Designing a minibinder against a STAS/SEC14 domain protein

The target was a STAS/SEC14 domain-containing protein from an Anaerolineales bacterium, and the sequence used may represent one domain of it.

Target sequence: MHKIDASESPLIVMHTYEPIMKADMFAITGAGDELIAQGQPFALVIVNDGGDGKDRERGANAVLTQWVKDKKPALQRLCVGMASVVPTSAMLAFYGPLVKKVASTMYGFPFEMFTDVDDARAWVSARLN

The site combined a largely hydrophobic helical surface with a loop rich in charged residues and glycine. The binder was a helical protein of 94 residues.

Starting binder sequence: NEAQDAILKAVRRLLREARSMSRSQLREHLSNLIHFVVYFMDGVYPEHLGKFEAILREFEGMPNATTDELIRLARKLLKKLQEVFAAANAAEAQ

A model of the two together, with the target as the first chain:
């Protein structure tokens, strides 16, 4: 399941709820296509509200990865940053460097991890200005 | 390949530190790392995903694993990652 909160556009908060299905990724990437079509800089906050993101349909990540590949020039031009919210500081300290390195290699736009949604909002908002 | 290197470094770090953490900490870190690898393979190397799903099933089948059993599984993960990344790199060189 998913929820897309555009109330603070061009800051978009995307919520995911386990199990994360291919249909959720199609909806999320479809919303991304709409943001790209608007042609204005935007920022993303990603929150998994039902857990730590482990329960996923097989192939769901491939939908997201293929979309990022297909849209990489537009995302690099328009996405000023993406912030991911993780549940604990221990998870951030141990896995933050790994996730940031893999994400920066795959996405090519600024990425950061936080334990607090408000900190994530503040970071991406600063990048919009 | 920077993403491959980062994943290998994370597994090697876990193995290096495994005996200096509690069994429950080791289990938690290994769980997160296996799930991240499965997530990565599903997105990037889906043809190899089944190999890592097998490791995840083995991990889930040992809820009371000893430190030595967890270390053995982490070494299995490392070996499989090395094999898969070598195969992936060879395919890209063609």
């Amino acid at each position: 399941m998913h929820k897309i909160d555009a109330s603070e556009s061009p800051l978009i908060v995307m919520h995911t709820y386990e199990p994360i299905m291919k249909a959720d990724m199609f909806a999320i990437t479809g919303a991304g296509d709409e943001l790209i079509a608007q042609g204005q800089p935007f920022a993303l906050v990603i929150v998994n509200d039902g857990g730590d993101g482990k329960d996923r349909e097989r192939g769901a990540n491939a939908v997201l990865t293929q979309w990022v590949k297909d849209k990489k020039p537009a995302l690099q031009r328009l996405c000023v940053g993406m912030a991911s919210v993780v549940p604990t500081s221990a998870m951030l300290a141990f896995y933050g460097p790994l996730v940031k390195k893999v994400a920066s290699t795959m996405y090519g736009f600024p990425f950061e991890m936080f334990t607090d949604v408000d900190d994530a909002r503040a970071w991406v908002s600063a990048r919009l200005n | 390949n920077e993403a491959q290197d980062a994943i290998l470094k994370a597994v090697r770090r876990l193995l290096r530190e495994a005996r200096s953490m509690s069994r429950s900490q080791l289990r938690e870190h290994l769980s997160n790392l296996i799930h991240f690898v499965v997530y990565f393979m599903d997105g990037v190397y889906p043809e190899h995903l089944g190999k890592f799903e097998a490791i995840l099933r083995e991990f889930e089948g040992m809820p009371n694993a000893t430190t030595d059993e967890l270390i053995r599984l982490a070494r299995k993960l490392l070996k499989k990652l090395q094999e898969v990344f070598a195969a992936a790199n060879a395919a890209e060189a063609q």

On the target, the helical surface included Phe94, Tyr95, Leu98, Val99, Lys101, Val102, Thr105 and Met106, while the loop ran from Asp52 to Gly59 and led into another helix. Binder helix 1 lay against the helical surface, helix 2 spanned both regions, and helix 3 met the loop at target Arg58.

All structures and binding outcomes described here came from computational prediction, and none was measured. At each step, mutations were made in the best design so far, called the parent sequence, and the variant was compared with it. Mutated residues always belong to the binder.

1. Mutating Ala3 to Glu and Val44 to Glu was predicted to enhance affinity relative to the starting sequence. In helix 1, Glu3 rested against target Val102 and Thr105 as alanine had, and neighbouring binder Glu2 gained a hydrogen bond to that threonine. In helix 2, Val44 had touched target Met106, whereas Glu44 formed a salt bridge with target Lys69. The new charge pair was a plausible source of the gain, although neither mutation was tested alone. Both were carried forward.

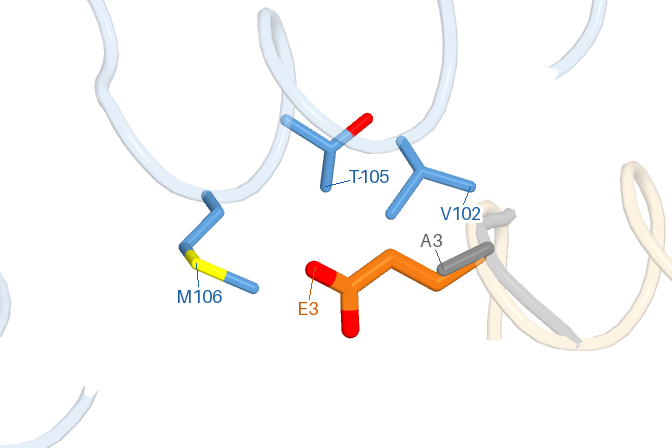
Ala3 to Glu beside target Val102, Thr105 and Met106, with the old side chain in gray, the new one in orange and target residues in blue. Each close-up shows one of several predicted models, with close polar atoms joined by dashes; the text counts only contacts that most of the models share.

2. The variant with Glu3 to Leu, Arg13 to Gly and Glu53 to Tyr looked like a worse binder than the parent sequence in the prediction. Leu3 still met target Val102 and Thr105, but binder Glu2 lost its hydrogen bond. Glycine removed the side chain that had lain against target Phe94 and may also have loosened helix 1. In helix 3, Tyr53 touched target Arg58 but could not replace the glutamate's salt bridge. Any of these losses could have mattered, and the parent sequence was kept.

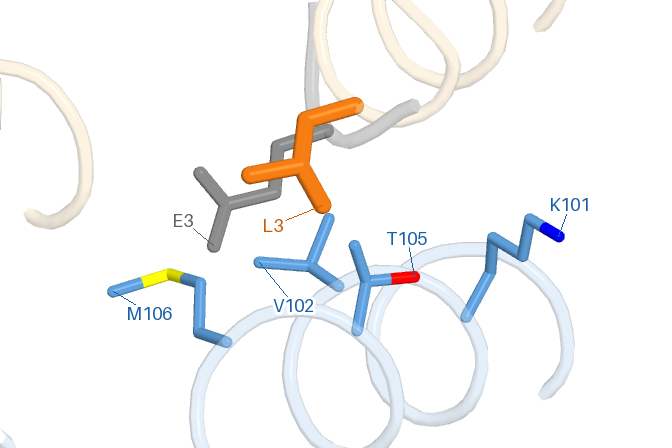
Glu3 to Leu, with target Lys101, Val102, Thr105 and Met106.

3. The set Glu2 to Ile, Glu3 to Asp and Glu53 to Gln fell far below the parent sequence in computed binding. The variant could not be placed reliably on the target, so only the old contacts offered clues. Glu2 had paired with target Lys101 and Glu53 with target Arg58, and neutral replacements could form neither salt bridge. Aspartate also offered less reach toward target Val102 and Thr105. The set was discarded.

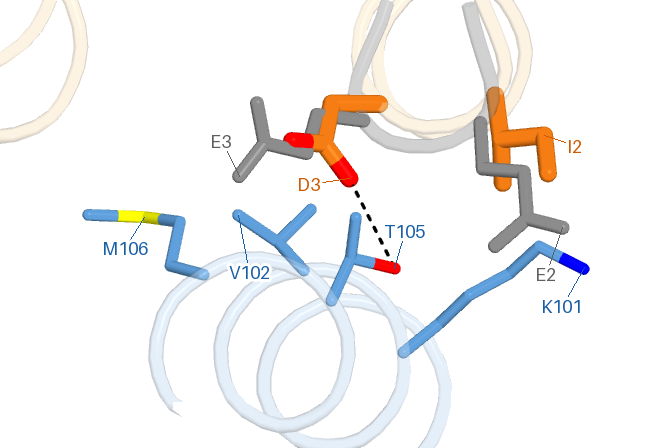
Glu3 to Asp and Glu2 to Ile, with target Lys101, Val102, Thr105 and Met106.

4. Together, Glu3 to Gln, Ile7 to Ser and Arg13 to Leu were predicted to reduce affinity sharply compared with the parent sequence. No trustworthy bound arrangement emerged. In the parent, Glu3 had contacted target Val102 and Thr105, Ile7 had only grazed target Leu98 and Val102, and Arg13 had leaned on target Phe94. A small polar serine in place of isoleucine might have disturbed the packing of helix 1, but the contacts did not explain so large a drop. None of the three was retained.

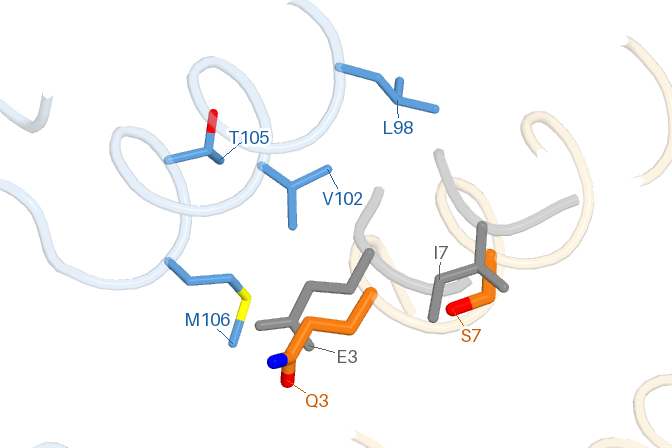
Glu3 to Gln and Ile7 to Ser, with target Leu98, Val102, Thr105 and Met106.

5. With Arg13 to Met, Phe36 to Tyr and Tyr39 to Gln, the modelled variant appeared to bind less well than the parent sequence. Met13 stayed against target Phe94. Gln39 kept the contact with target Arg56 and the backbone hydrogen bond to target Asn61, packed less against the latter, and added a hydrogen bond to the backbone of target Gly53. In helix 2, Phe36 had nestled among target Tyr95, Leu98, Val99 and Val102, but Tyr36 retained only Leu98 and Val99, and binder Ala10 lost contact with target Leu98. This suggested that a hydroxyl suited the hydrophobic patch poorly, though its effect was not isolated. The parent sequence stayed.

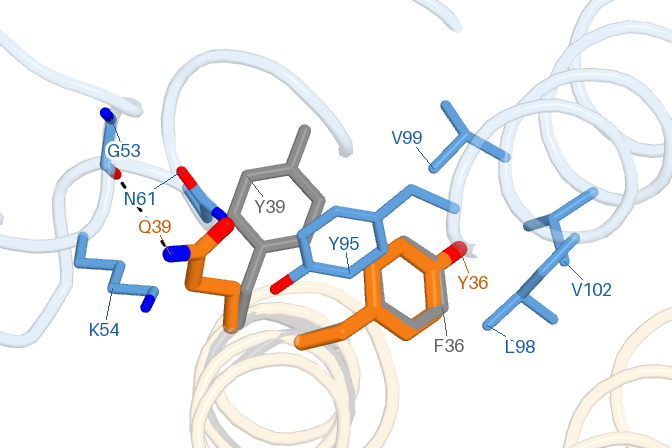
Phe36 to Tyr and Tyr39 to Gln, with target residues including Gly53, Asn61, Tyr95, Leu98, Val99 and Val102.

6. The pair Glu2 to His and Phe40 to Asp greatly underperformed the parent sequence in predicted binding. The variant's position on the target was uncertain. Glu2 had supplied a salt bridge to target Lys101 and a hydrogen bond to target Thr105, while Phe40 in helix 2 had covered target Val102. Burying a carboxylate against valine is generally costly, so Asp40 was a reasonable suspect, but losing the acid at position 2 could have contributed. The pair was dropped.

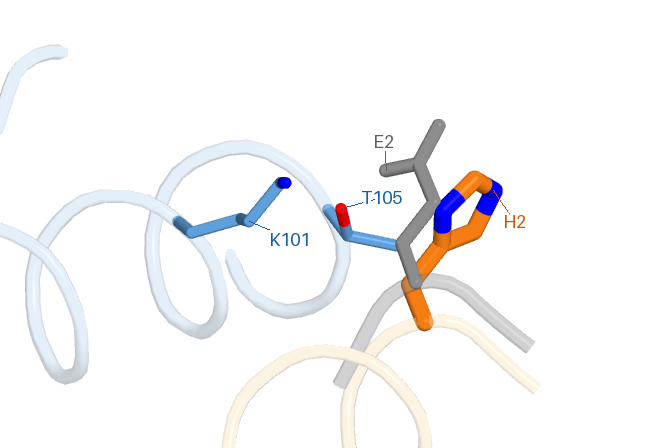
Glu2 to His, with target Lys101 and Thr105.

7. Compared with the parent sequence, Glu3 to Thr with Asn32 to Ala was predicted to lower affinity. The shorter Thr3 touched target Val102 but no longer Thr105. In helix 2, Ala32 remained against target Tyr95, but its methyl group could not reproduce the asparagine's hydrogen bond to target Lys54. Each mutation thus removed an interaction that may have helped, and neither was kept.

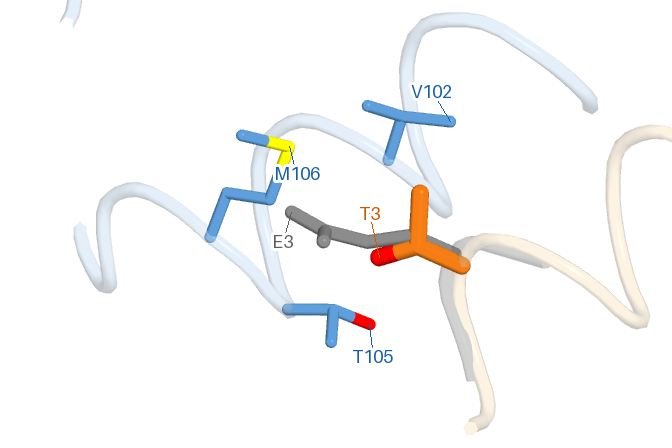
Glu3 to Thr, with target Val102, Thr105 and Met106.

8. The variant carrying Glu44 to Lys and Leu49 to Gln looked, by computation, like a far weaker binder than the parent sequence. It yielded no dependable model of the complex. Lysine put a positive charge where glutamate had paired with target Lys69, presumably turning attraction into repulsion. Glutamine put a polar group where Leu49, in helix 3, had rested against target Arg58. Their effects could not be separated, and the parent sequence was retained.

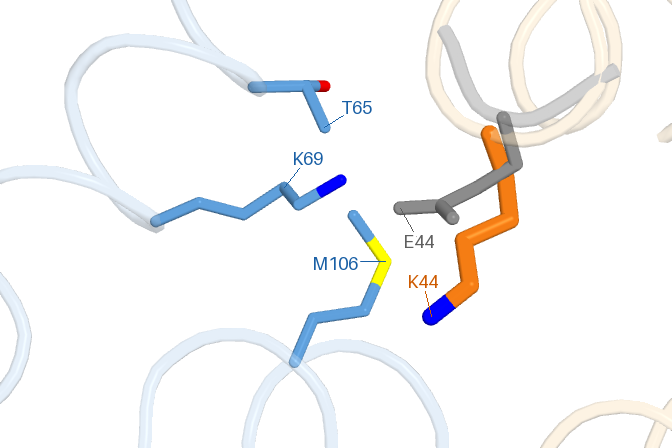
Glu44 to Lys, with target Thr65, Lys69 and Met106.

9. The combination of Arg13 to Lys and Asp42 to Asn ranked far beneath the parent sequence in predicted binding. Both mutations were chemically conservative, yet no binding mode could be assigned with confidence. Asp42, in helix 2, had hydrogen bonded to the backbone of target Gly59 and Asn61, where the loop entered a helix. Exposed amide groups at the start of a helix favor a carboxylate, so neutral asparagine may have been a poor substitute. Lysine also lacked the flat guanidinium group that might have helped Arg13 lie against target Phe94. Both were set aside.

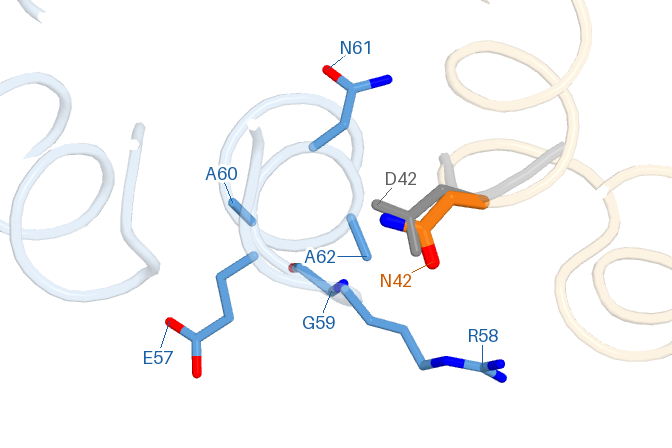
Asp42 to Asn, with the variant laid onto the earlier design's pose beside target residues Glu57 through Ala62.

10. Introducing Glu2 to Leu, Glu3 to Lys and Ala10 to Trp was predicted to leave affinity about level with the parent sequence. Leu2 gave up the salt bridge to target Lys101 and only brushed target Thr105, while Lys3 maintained contact with target Val102 and Thr105. Further along helix 1, Ala10 had touched only target Leu98. The much larger Trp10 spread across target Phe94, Pro97 and Leu98 and hydrogen bonded to the Phe94 backbone. These additions may have offset the losses at position 2. The parent sequence remained in place.

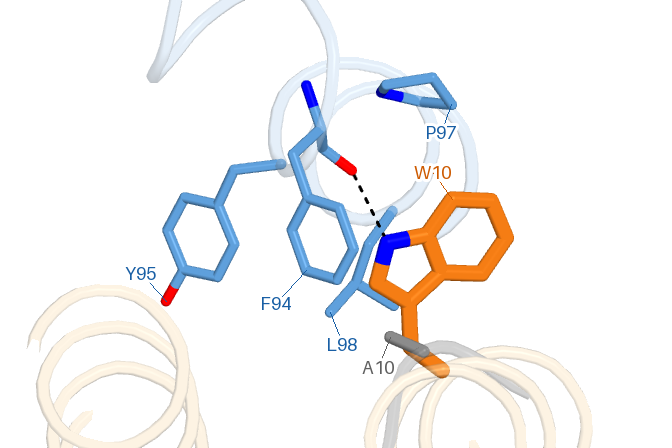
Ala10 to Trp, with target Phe94, Tyr95, Pro97 and Leu98.

11. The Tyr39 to Arg variant looked like a better binder than the parent sequence when modelled. Like tyrosine, Arg39 lay against target Arg56 and made a backbone hydrogen bond to target Asn61, although it no longer packed against the asparagine. Binder Asp42 gained a hydrogen bond to the backbone of target Ala62. Two positive charges now sat close together, but arginines can stack their flat ends, and a better seating of Asp42 may have outweighed any repulsion. Whatever the mechanism, the gain belonged to this single mutation, which entered the parent sequence.

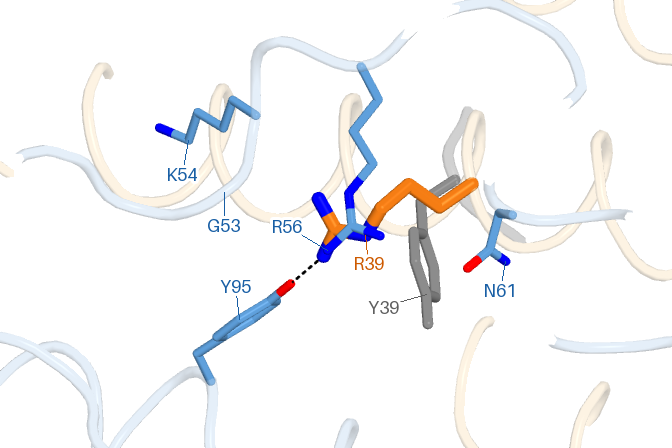
Tyr39 to Arg, with target Gly53, Lys54, Arg56, Asn61 and Tyr95.

12. The set Asn32 to Asp, Met41 to Ala and Leu81 to Ala outperformed the parent sequence in computed binding. Asp32 stayed against target Tyr95 and turned the hydrogen bond with target Lys54 into a salt bridge, despite the nearby negative charge of target Asp52. Positions 41 in helix 2 and 81 in helix 4 had no consistent target contact before or after, and binder Glu44 lost a contact it had been making with target Met106. The salt bridge was the most direct explanation, but the alanines could have acted through the binder's fold. All three were carried forward.

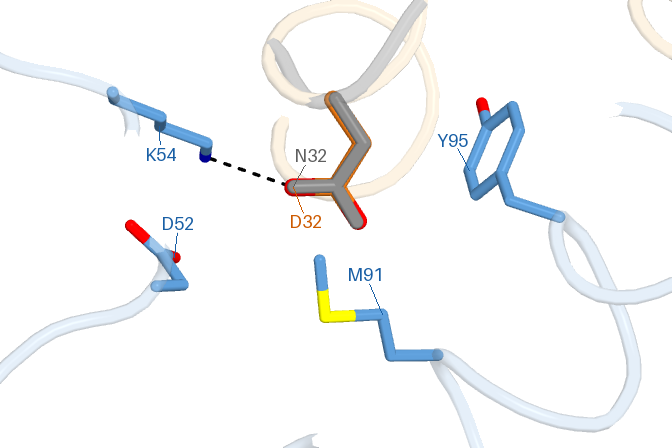
Asn32 to Asp, with target Asp52, Lys54, Met91 and Tyr95.

13. Ser31 to Glu was predicted to weaken affinity relative to the parent sequence. The serine, in helix 2, had hydrogen bonded to target Lys54, whereas glutamate merely lay against that lysine without forming a salt bridge. The longer side chain probably had unsuitable geometry, and binder Asp32 already supplied a negative partner. Opposite charges in proximity thus did not guarantee a pairing. Serine was kept.

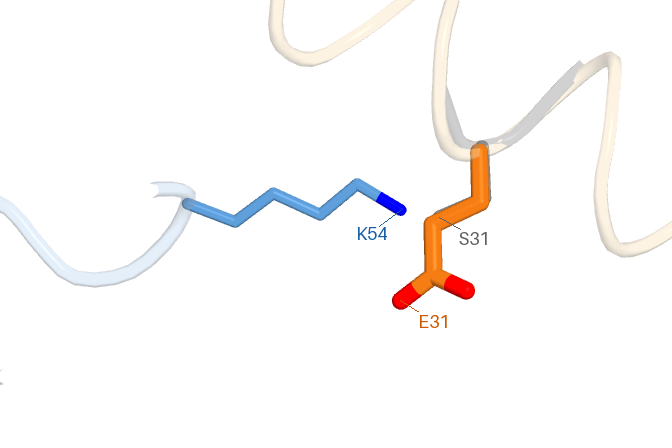
Ser31 to Glu, with target Lys54.

14. With His35 to Tyr, Phe36 to Leu and Gly50 to Tyr, the variant appeared in the prediction to be a much poorer binder than the parent sequence. Its placement was too uncertain to read new contacts. His35 had rested on target Lys54, Phe36 had covered target Leu98, Val99 and Val102, and Gly50 in helix 3 had just skimmed target Arg58. Leucine may have underfilled the hydrophobic patch, or either tyrosine may have crowded the loop. The variant was discarded.

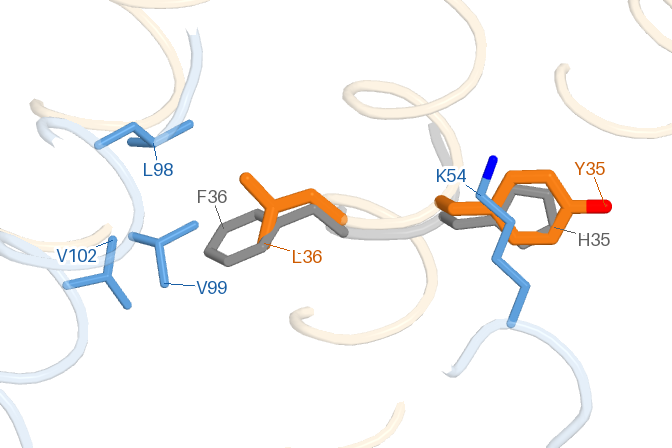
Phe36 to Leu and His35 to Tyr, with target Lys54, Leu98, Val99 and Val102.

15. The combination of Glu28 to His, Leu30 to Gln and Arg39 to Tyr trailed the parent sequence in modelled binding. In helix 2, His28 lost the glutamate's marginal contact with target Lys54, and position 30 made no lasting target contact in either form. Tyr39 still met target Arg56 and added packing and a further hydrogen bond with target Asn61, while binder Met21 reached target Phe94. The decline despite these additions agreed with the preference for arginine in step 11, although the other mutations may have shared responsibility. The parent sequence was unchanged.

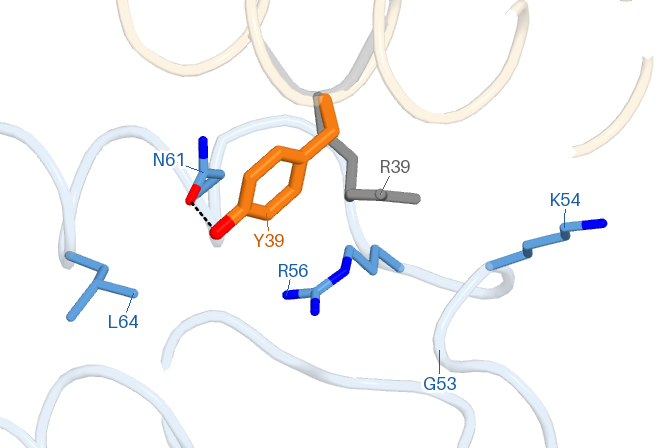
Arg39 to Tyr, with target Gly53, Lys54, Arg56, Asn61 and Leu64.

16. Mutating Ala6 to Leu, Leu30 to Glu and Glu53 to Asp was predicted to reduce affinity greatly compared with the parent sequence. Leu6 still touched target Lys101, Glu30 made a faint new contact with target Tyr95, and Asp53 preserved the salt bridge to target Arg58. Binder Met21 gained contact with target Phe94, but binder Glu2 lost its hydrogen bond to target Thr105 and binder Ala10 left target Leu98. The bulkier Leu6 may have shifted helix 1, or Glu30 may have disturbed the fold, but the contacts only partly explained the size of the loss. These mutations were not adopted.

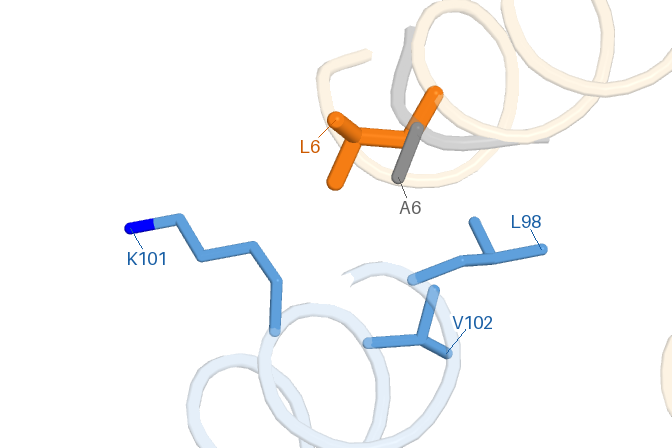
Ala6 to Leu, with target Leu98, Lys101 and Val102.

The best design overall came from step 12. It carried Ala3 to Glu, Asn32 to Asp, Tyr39 to Arg, Met41 to Ala, Val44 to Glu and Leu81 to Ala. It was predicted to bind far better than the starting design, with a confidently modelled interface.

Final binder sequence: NEEQDAILKAVRRLLREARSMSRSQLREHLSDLIHFVVRFADGEYPEHLGKFEAILREFEGMPNATTDELIRLARKLLKKAQEVFAAANAAEAQ

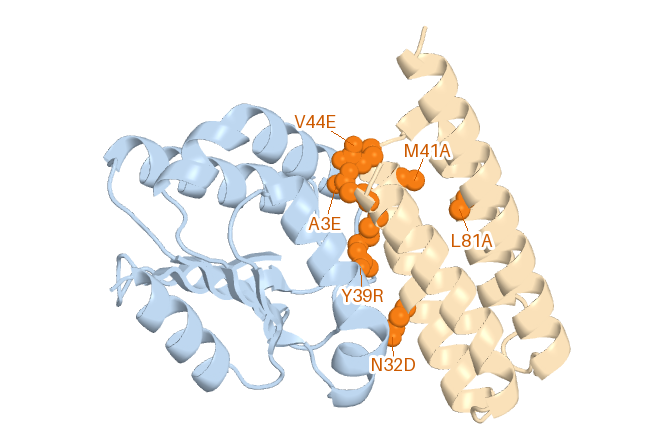
The whole final complex, with the target in pale blue, the binder in pale orange and side chains that differ from the start as orange spheres.

The predictions favored a hydrophobic centre bordered by well-placed polar groups. Binder Phe36 and Phe40 together covered target Leu98, Val99 and Val102, with binder Arg13 against target Phe94. Around them, binder Glu2, Asp32, Glu44 and Glu53 paired with target Lys101, Lys54, Lys69 and Arg58, respectively, while binder Asp42 engaged the target backbone at Gly59, Asn61 and Ala62. Single mutations gave the clearest preferences: arginine over tyrosine at binder position 39, and serine over glutamate at 31. Helix 1 allowed some exchange, since a variant with Trp10 and Lys3 held level without Glu2.

The remaining cautions rested on combined mutations and were less certain. The predictions argued against replacing either central phenylalanine, neutralizing binder Asp42 or Glu53, reversing the charge at 44, removing the polar group at 32, or making binder Ile7, Leu30 or Leu49 polar.